Biochemist: The target is a WWE domain-containing protein from Cunninghamellaceae: MANNAEWVYAMGSSWNRYDSSTIKQIEYLWMRNASGWIKSKSFHSDFIYIDTNDLSMTYGSYTYVIARRCA

The starting nanobody, numbered sequentially like the target, is: QVQLVETGGGLVQAGGSLRLSCAASGNLSGIRVYGWFRQAPGKQRELVAAIFRGGLKNYADSVKGRFTISRDNTKGSVYLQMNSLKPEDTAVYYCAALDRGSLEPGFNYWGRGTQVTVSS

Folding the sequences together gives this model.
């Protein structure tokens, strides 16, 4: 896992970090240009759908912009 | 090598409508998301609406049901239809784009903005 790479999602005026485990799962998908459901501690250990090609996360009825950044 | 240019801002009475346009040019092949942000004086810039390459859309709660984002893939244009405008919608509105290939945080390309002023 790259120590200087993080994943964030947009909410209003802020970008929120995922927990480290979720970041690792998203990074895994990113490296493979893949999409999929992952279980995320940041979302109450519920499943979220991550699309690294479209840079989106879907949770419930909401779709969020996600981004990769160097921390 | 993406340029974004906003048009369509102006002064409008409360309850009125405006349509903002964003012309995108350059190498757009890496762009995955277009967004409209706004910033009122003294406030943080906030995401108002986003449209994903796959067609999904996202809206801030404060504008849901009143604003519609859309895109013309052929022309590279992005639009924000703003209905039922309120004085609190007064802000500079920016078009922004998120490139999949960028290592920089957040949206990578920004227009210069267009002023929207909603009078009571």
């Amino acid at each position: 896992m790259a120590n200087n790479a993080e994943w964030v999602y947009a909410m209003g005026s802020s970008w929120n970090r995922y927990d480290s485990s979720t970041i690792k799962q998203i990074e895994y998908l990113w490296m493979r240009n893949a999409s999929g459901w992952i279980k995320s501690k940041s979302f109450h250990s519920d499943f979220i759908y991550i699309d690294t090609n479209d840079l989106s996360m879907t949770y419930g009825s909401y779709t969020y912009v996600i981004a990769r950044r160097c921390a | 090598q993406v340029q974004l240019v906003e048009t369509g801002g102006g002064l409008v009475q409360a309850g009125g409508s405006l349509r903002l346009s964003c012309a995108a040019s350059g190498n757009l092949s890496g762009i995955r998301v277009y967004g409209w942000f706004r910033q009122a004086p003294g406030k943080q810039r906030e995401l108002v609406a986003a449209i994903f390459r796959g067609g999904l859309k996202n809206y801030a709660d404060s504008v849901k049901g009143r604003f519609t984002i859309s895109r013309d893939n052929t022309k590279g244009s992005v639009y924000l239809q703003m209905n039922s405008l309120k004085p609190e919608d007064t802000a500079v509105y920016y078009c922004a784009a998120l490139d999949r290939g960028s290592l920089e945080p957040g949206f990578n390309y920004w227009g210069r903005g267009t002023q929207v002023t909603v009078s009571s």

Structural biologist: Every structure and binding outcome here comes from computation rather than measurement.

Biochemist: The first mutant is Phe52His + Gly54Ala, in CDR2. What do the original residues touch?

Structural biologist: Phe52 lies against the target's strand residues Leu55, Ser56, Thr63, Tyr64 and Val65, while the Gly54 backbone hydrogen-bonds to target Asp54. The pair is predicted to impair binding severely, leaving no reliable docking. Histidine may be too polar, or alanine may strain the loop.

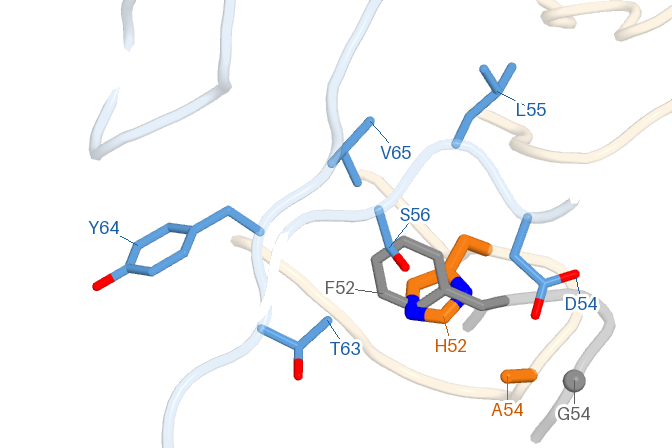
Phe52His + Gly54Ala near target Asp54, Leu55 and Val65, with old side chains gray, new ones orange and target residues blue. Dashes in these pictures mark polar contacts in a single prediction; the text follows the consensus of the predictions, so the two can differ.

Biochemist: What about Phe52Leu alone, on that same patch?

Structural biologist: It is predicted to impair binding greatly, and the nanobody's position becomes uncertain. Leucine is hydrophobic, but probably cannot cover the strands as a flat ring does.

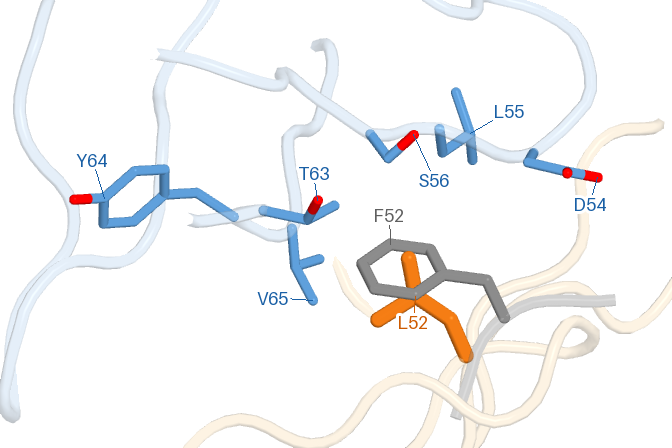
Phe52Leu beside target Leu55, Thr63 and Val65.

Biochemist: And Leu98Ile in CDR3, where the leucine meets target Leu55?

Structural biologist: This is predicted to impair binding, plainly though less drastically, again without a dependable complex. The two are isomers, so branching next to the backbone may be the difficulty.

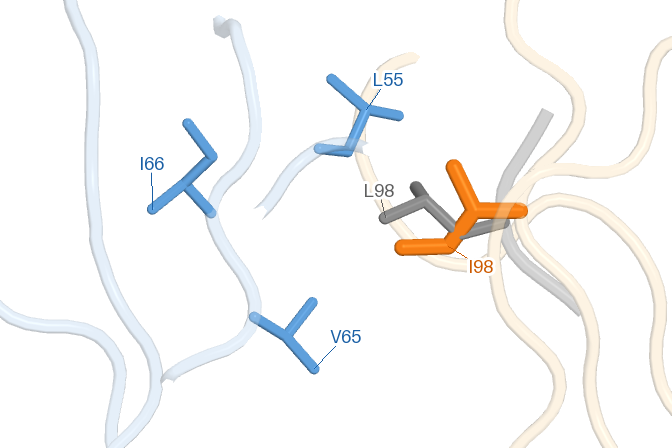
Leu98Ile with target Leu55, Val65 and Ile66.

Biochemist: What does Arg32Val replace in CDR1?

Structural biologist: An arginine that hydrogen-bonds to the target's Asn53 backbone and rests against Asn53, Asp54 and Leu55. Valine is predicted to impair binding sharply. No trustworthy arrangement emerges to show whether lost contacts or valine's branched shape matter more.

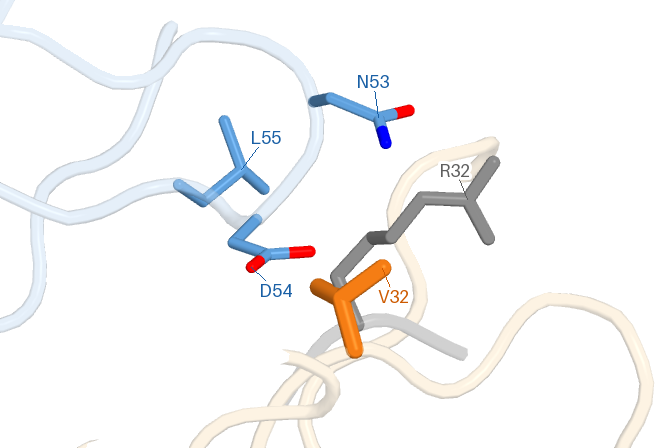
Arg32Val beside target Asn53, Asp54 and Leu55.

Biochemist: How does Phe52Leu + Phe107Tyr fare?

Structural biologist: Besides the CDR2 ring, it changes Phe107 in CDR3, which contacts target Trp15 and Val65. The mutant is predicted to impair binding heavily and docks unreliably. Phe52Leu does that alone, so the tyrosine's effect is unknown.

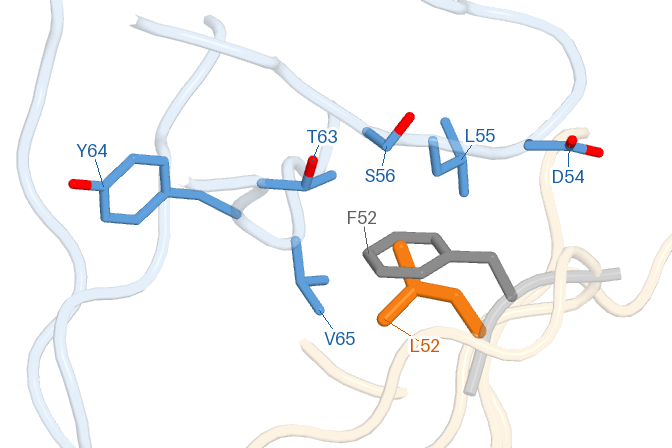
Phe52Leu near target Leu55, Ser56 and Val65.

Biochemist: What about Arg100Ser in CDR3?

Structural biologist: Arg100 leans on target Trp30 and Asn53, and hydrogen-bonds to Asn33 and the Thr52 backbone. Serine is predicted to impair binding greatly, with no settled placement. It is probably too short to bridge those residues.

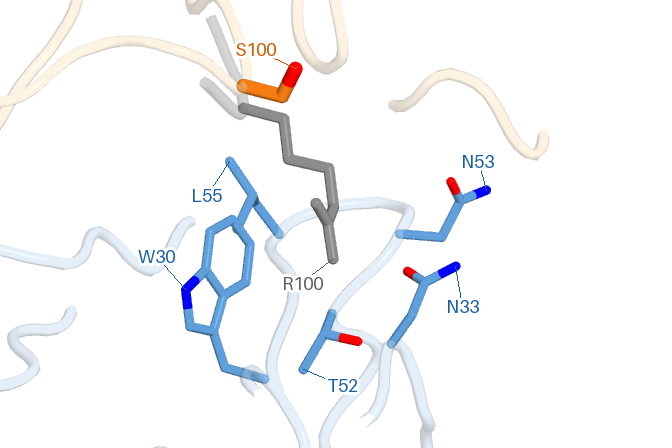
Arg100Ser with target Trp30, Asn33 and Thr52.

Biochemist: And Val33Thr, at the CDR1 residue touching target Val65?

Structural biologist: That is predicted to impair binding severely, and the docking turns doubtful. Threonine has nearly valine's shape, which suggests a hydroxyl is costly in this nonpolar spot.

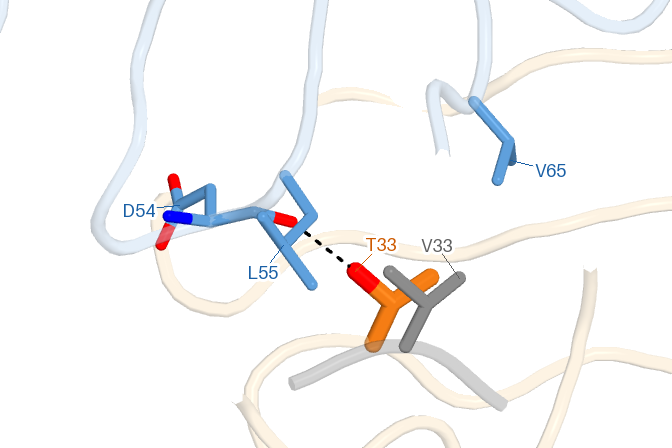
Val33Thr near target Leu55 and Val65.

Biochemist: What happens with Phe52Ile + Gly106Ser?

Structural biologist: Phe52 covers the strand patch, while Gly106 in CDR3 only grazes target Trp15 and Ala67. Together they are predicted to impair binding sharply, with no credible complex. Losing the ring could suffice, but serine's share is unresolved.

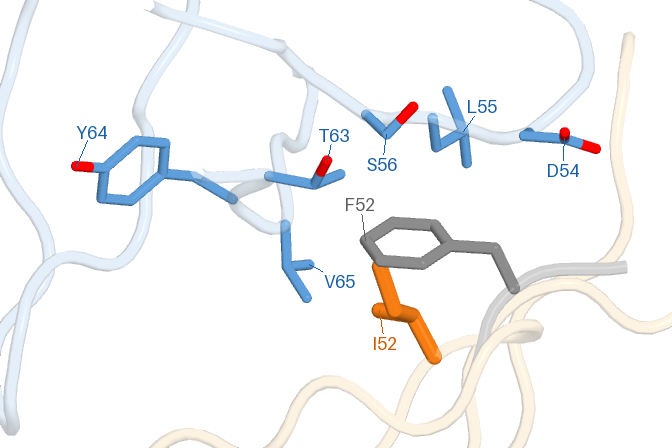
Phe52Ile against target Leu55, Thr63 and Val65.

Biochemist: And Phe52Tyr + Gly106Gln, at those same two contacts?

Structural biologist: These too are predicted to impair binding greatly and leave the placement uncertain. The ring survives, but its added hydroxyl may not fit, or glutamine may crowd CDR3.

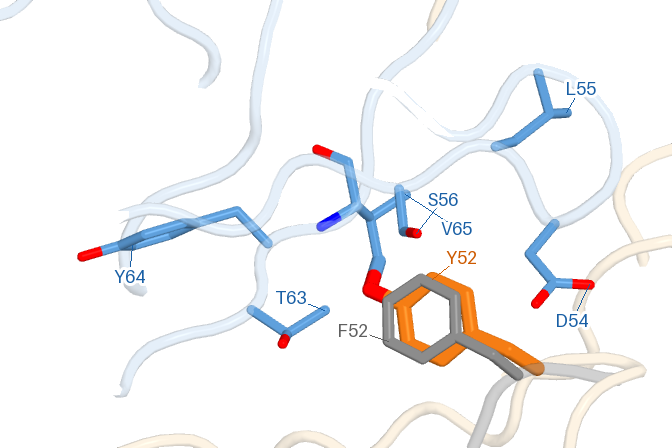
Phe52Tyr beside target Ser56, Thr63 and Tyr64.

Biochemist: What about Gly54His + Arg100His?

Structural biologist: Gly54 supplies the backbone bond to target Asp54, and Arg100 spans target Trp30, Asn33 and Thr52. The two histidines are predicted to impair binding heavily, with no convincing docking. Histidine lacks arginine's reach and could also hinder the CDR2 loop, so either may be responsible.

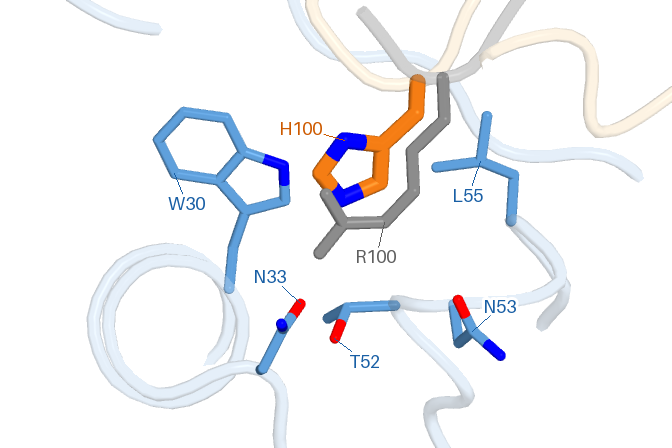
Arg100His with target Trp30, Asn33 and Asn53.

Biochemist: How does Leu98Tyr do, at the contact with target Leu55?

Structural biologist: It is predicted to impair binding far more clearly than isoleucine, and yields no dependable arrangement. A rigid ring may be too bulky here.

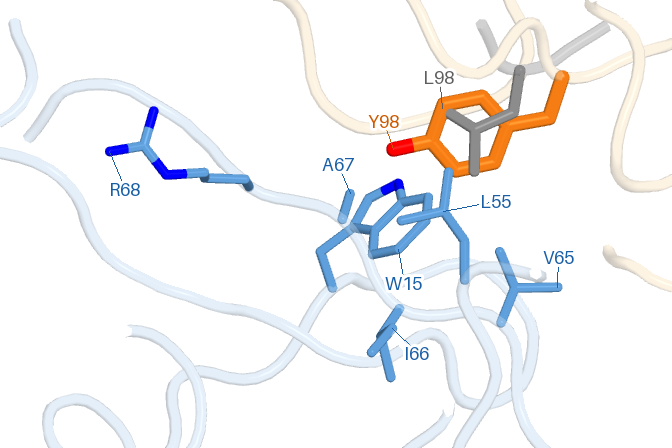
Leu98Tyr among target Trp15, Leu55, Val65 and Ala67.

Biochemist: And Val33Thr + Leu98Ser, where the originals touch target Val65 and Leu55, respectively?

Structural biologist: The combination is predicted to impair binding severely, with the docking unresolved. Both put hydroxyls against nonpolar residues, though Val33Thr alone is enough for such a loss.

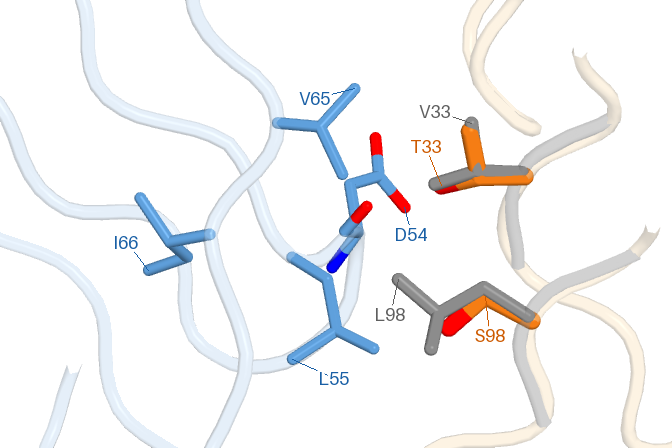
Val33Thr + Leu98Ser laid onto the earlier design's pose, near target Leu55 and Val65.

Biochemist: What does Phe52Thr + Pro105Tyr change?

Structural biologist: The ring on the strand patch, and a CDR3 proline resting against target Arg69. It is predicted to impair binding greatly, leaving no reliable placement. Threonine probably covers too little surface, and the tyrosine cannot be judged separately.

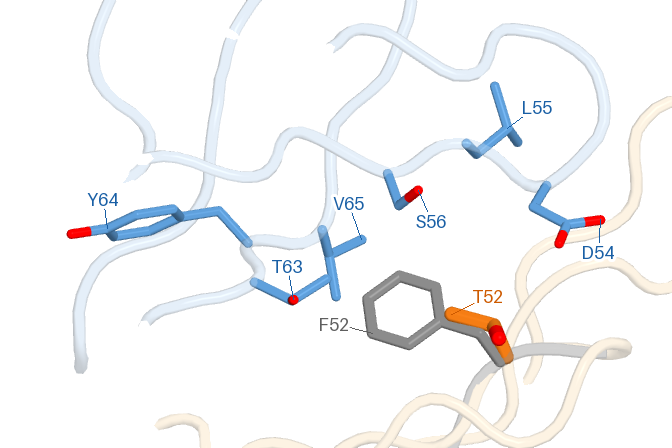
Phe52Thr laid onto the earlier design's pose, near target Leu55, Thr63 and Val65.

Biochemist: What about Arg100Leu, at the residue reaching target Trp30, Asn33 and Thr52?

Structural biologist: Leucine is predicted to impair binding sharply, and the complex is ill-defined. It could mimic arginine's hydrocarbon stem but not its hydrogen bonds. Taken with serine, this suggests that both length and a polar tip matter.

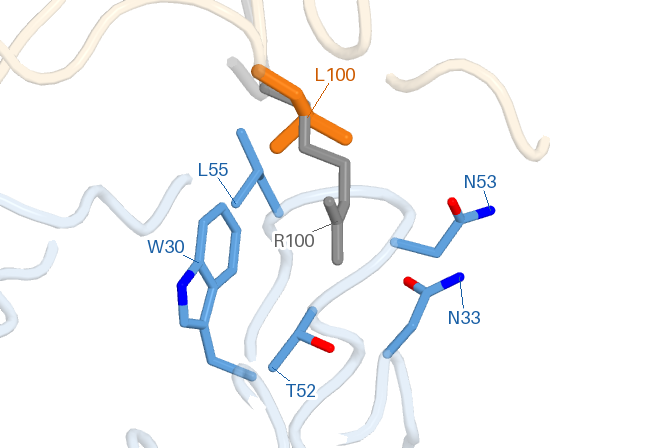
Arg100Leu laid onto the earlier design's pose, near target Trp30, Asn33 and Thr52.

Biochemist: And Asn58Thr + Leu98Met?

Structural biologist: Asn58 in CDR2 touches target Thr63 and hydrogen-bonds to its backbone, while Leu98 meets target Leu55. The pair is predicted to improve binding, and replaces the starting sequence as the working design.

Threonine keeps the backbone bond, and methionine reaches target Ala67 as well as Leu55. Binder Arg32 gains a hydrogen bond to target Asn53, while Val33 loses its contact with target Val65. A flexible, unbranched chain may fit where isoleucine and tyrosine do not, but neither substitution is isolated.

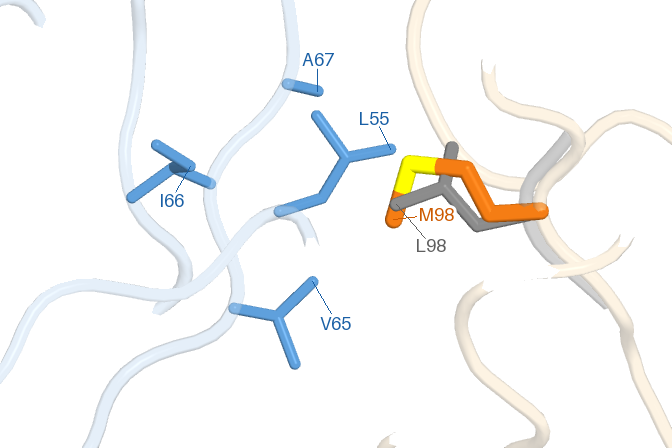
Leu98Met with target Leu55, Val65 and Ala67.

Biochemist: On that working design, what does Phe52Ser + Pro105Tyr do?

Structural biologist: Phe52 now contacts target Asp54, Leu55, Ser56, Thr63 and Val65, and Pro105 still meets target Arg69. The mutant is predicted to impair binding heavily, with no trustworthy docking. Serine likely leaves the patch bare, again obscuring the tyrosine's effect.

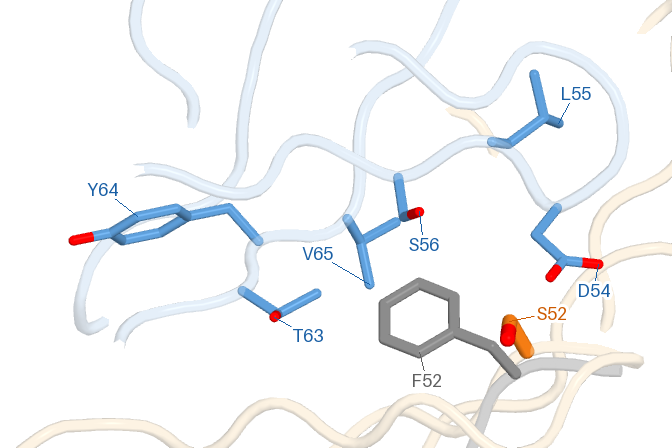
Phe52Ser beside target Asp54, Leu55 and Val65.

Biochemist: And Phe107Ile, at the ring touching target Trp15 and Val65?

Structural biologist: That is predicted to impair binding greatly. Isoleucine makes no consistent contact with the target, and binder Arg32 loses a hydrogen bond to target Asn53. The tryptophan probably needs a larger, aromatic partner.

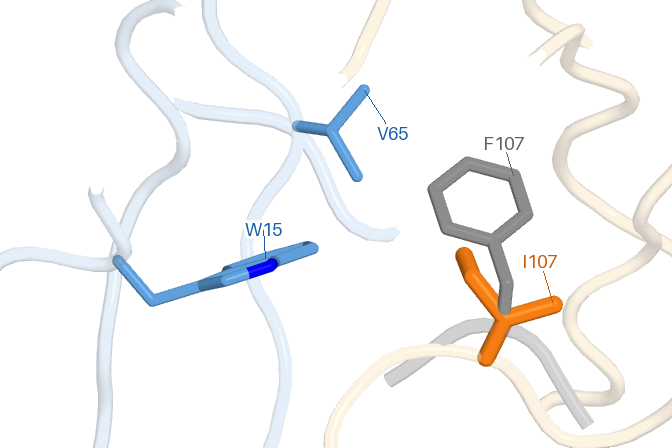
Phe107Ile with target Trp15 and Val65.

Biochemist: What about Pro105Gly, at the proline against target Arg69?

Structural biologist: It is predicted to improve binding by a wide margin and becomes the working design. Glycine only brushes target Ala67, Arg68 and Arg69, while binder Val33 regains target Val65. Those contacts hardly explain so large a gain. Possibly removing proline's ring, which also frees a backbone NH, lets CDR3 settle along that strand.

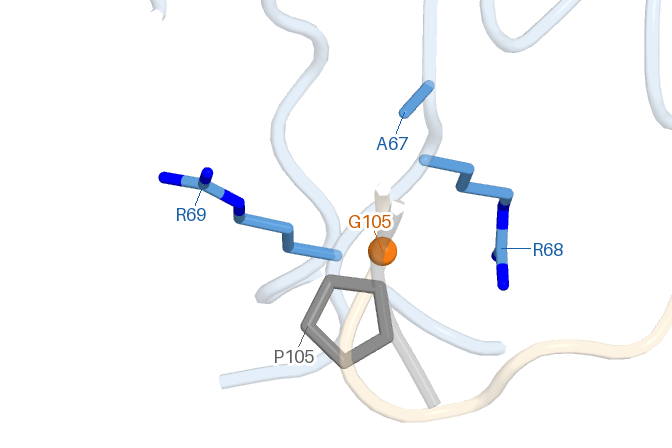
Pro105Gly beside target Ala67, Arg68 and Arg69.

Biochemist: And Arg32Ala + Glu104Ser?

Structural biologist: Arg32 here bonds to the target's Asn53 backbone and touches Leu55, while Glu104 in CDR3 skims target Arg68 and Arg69. Together they are predicted to improve binding, and both are kept.

Alanine sits against target Asp54 and Leu55, and serine stays in light contact with both arginines. Binder Met98 trades target Val65 for Ala67, and Arg100 gains hydrogen bonding with target Trp30, involving the backbones. Arg32 is thus dispensable in this setting, and valine's earlier result may reflect its branching or the different background. Neither substitution can take the credit alone.

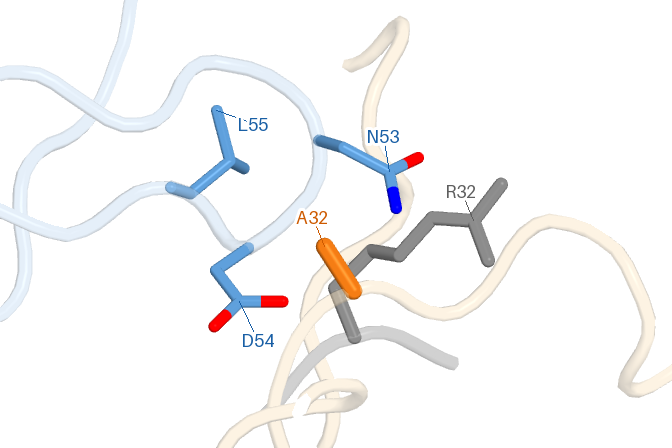
Arg32Ala near target Asn53, Asp54 and Leu55.

Biochemist: Which design ranks highest overall?

Structural biologist: The one carrying Arg32Ala + Asn58Thr + Leu98Met + Glu104Ser + Pro105Gly. It is predicted to improve binding greatly over the start, with a confidently modelled interface. Its sequence is: QVQLVETGGGLVQAGGSLRLSCAASGNLSGIAVYGWFRQAPGKQRELVAAIFRGGLKTYADSVKGRFTISRDNTKGSVYLQMNSLKPEDTAVYYCAAMDRGSLSGGFNYWGRGTQVTVSS

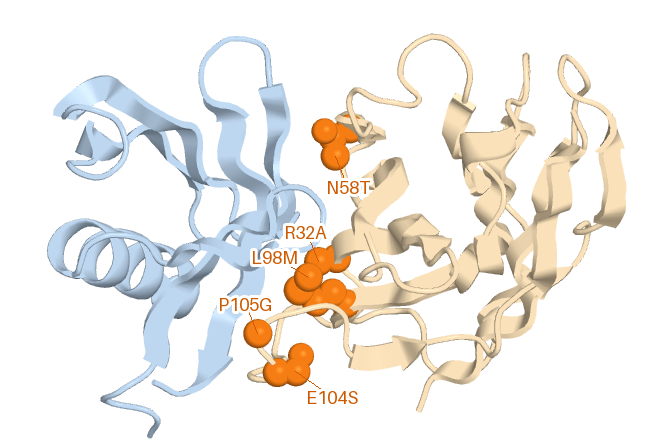
The final complex, with the target pale blue, the binder pale orange and side chains that differ from the start as orange spheres.

Biochemist: So what does this target want from a binder?

Structural biologist: The predictions favor nonpolar cover for the target's Trp15, Leu55, Val65 and Ala67. On the binder, that means phenylalanines at 52 and 107, valine at 33 and methionine at 98, the last supported only alongside threonine at 58. Arginine at 100 supplies the long, polar reach to target Trp30, Asn33 and Thr52.

They also favor glycine at binder position 105, whose backbone hydrogen-bonds to that of target Arg68 in the final model. Alanine at 32 with serine at 104 is favored as a pair. Binder Gly54 bonds to target Asp54 and framework Leu47 to target Gly12, though neither is tested alone.

The predictions argue against smaller aliphatic side chains in place of either ring, short replacements for Arg100, a hydroxyl at 33, valine at 32, and isoleucine or tyrosine at 98.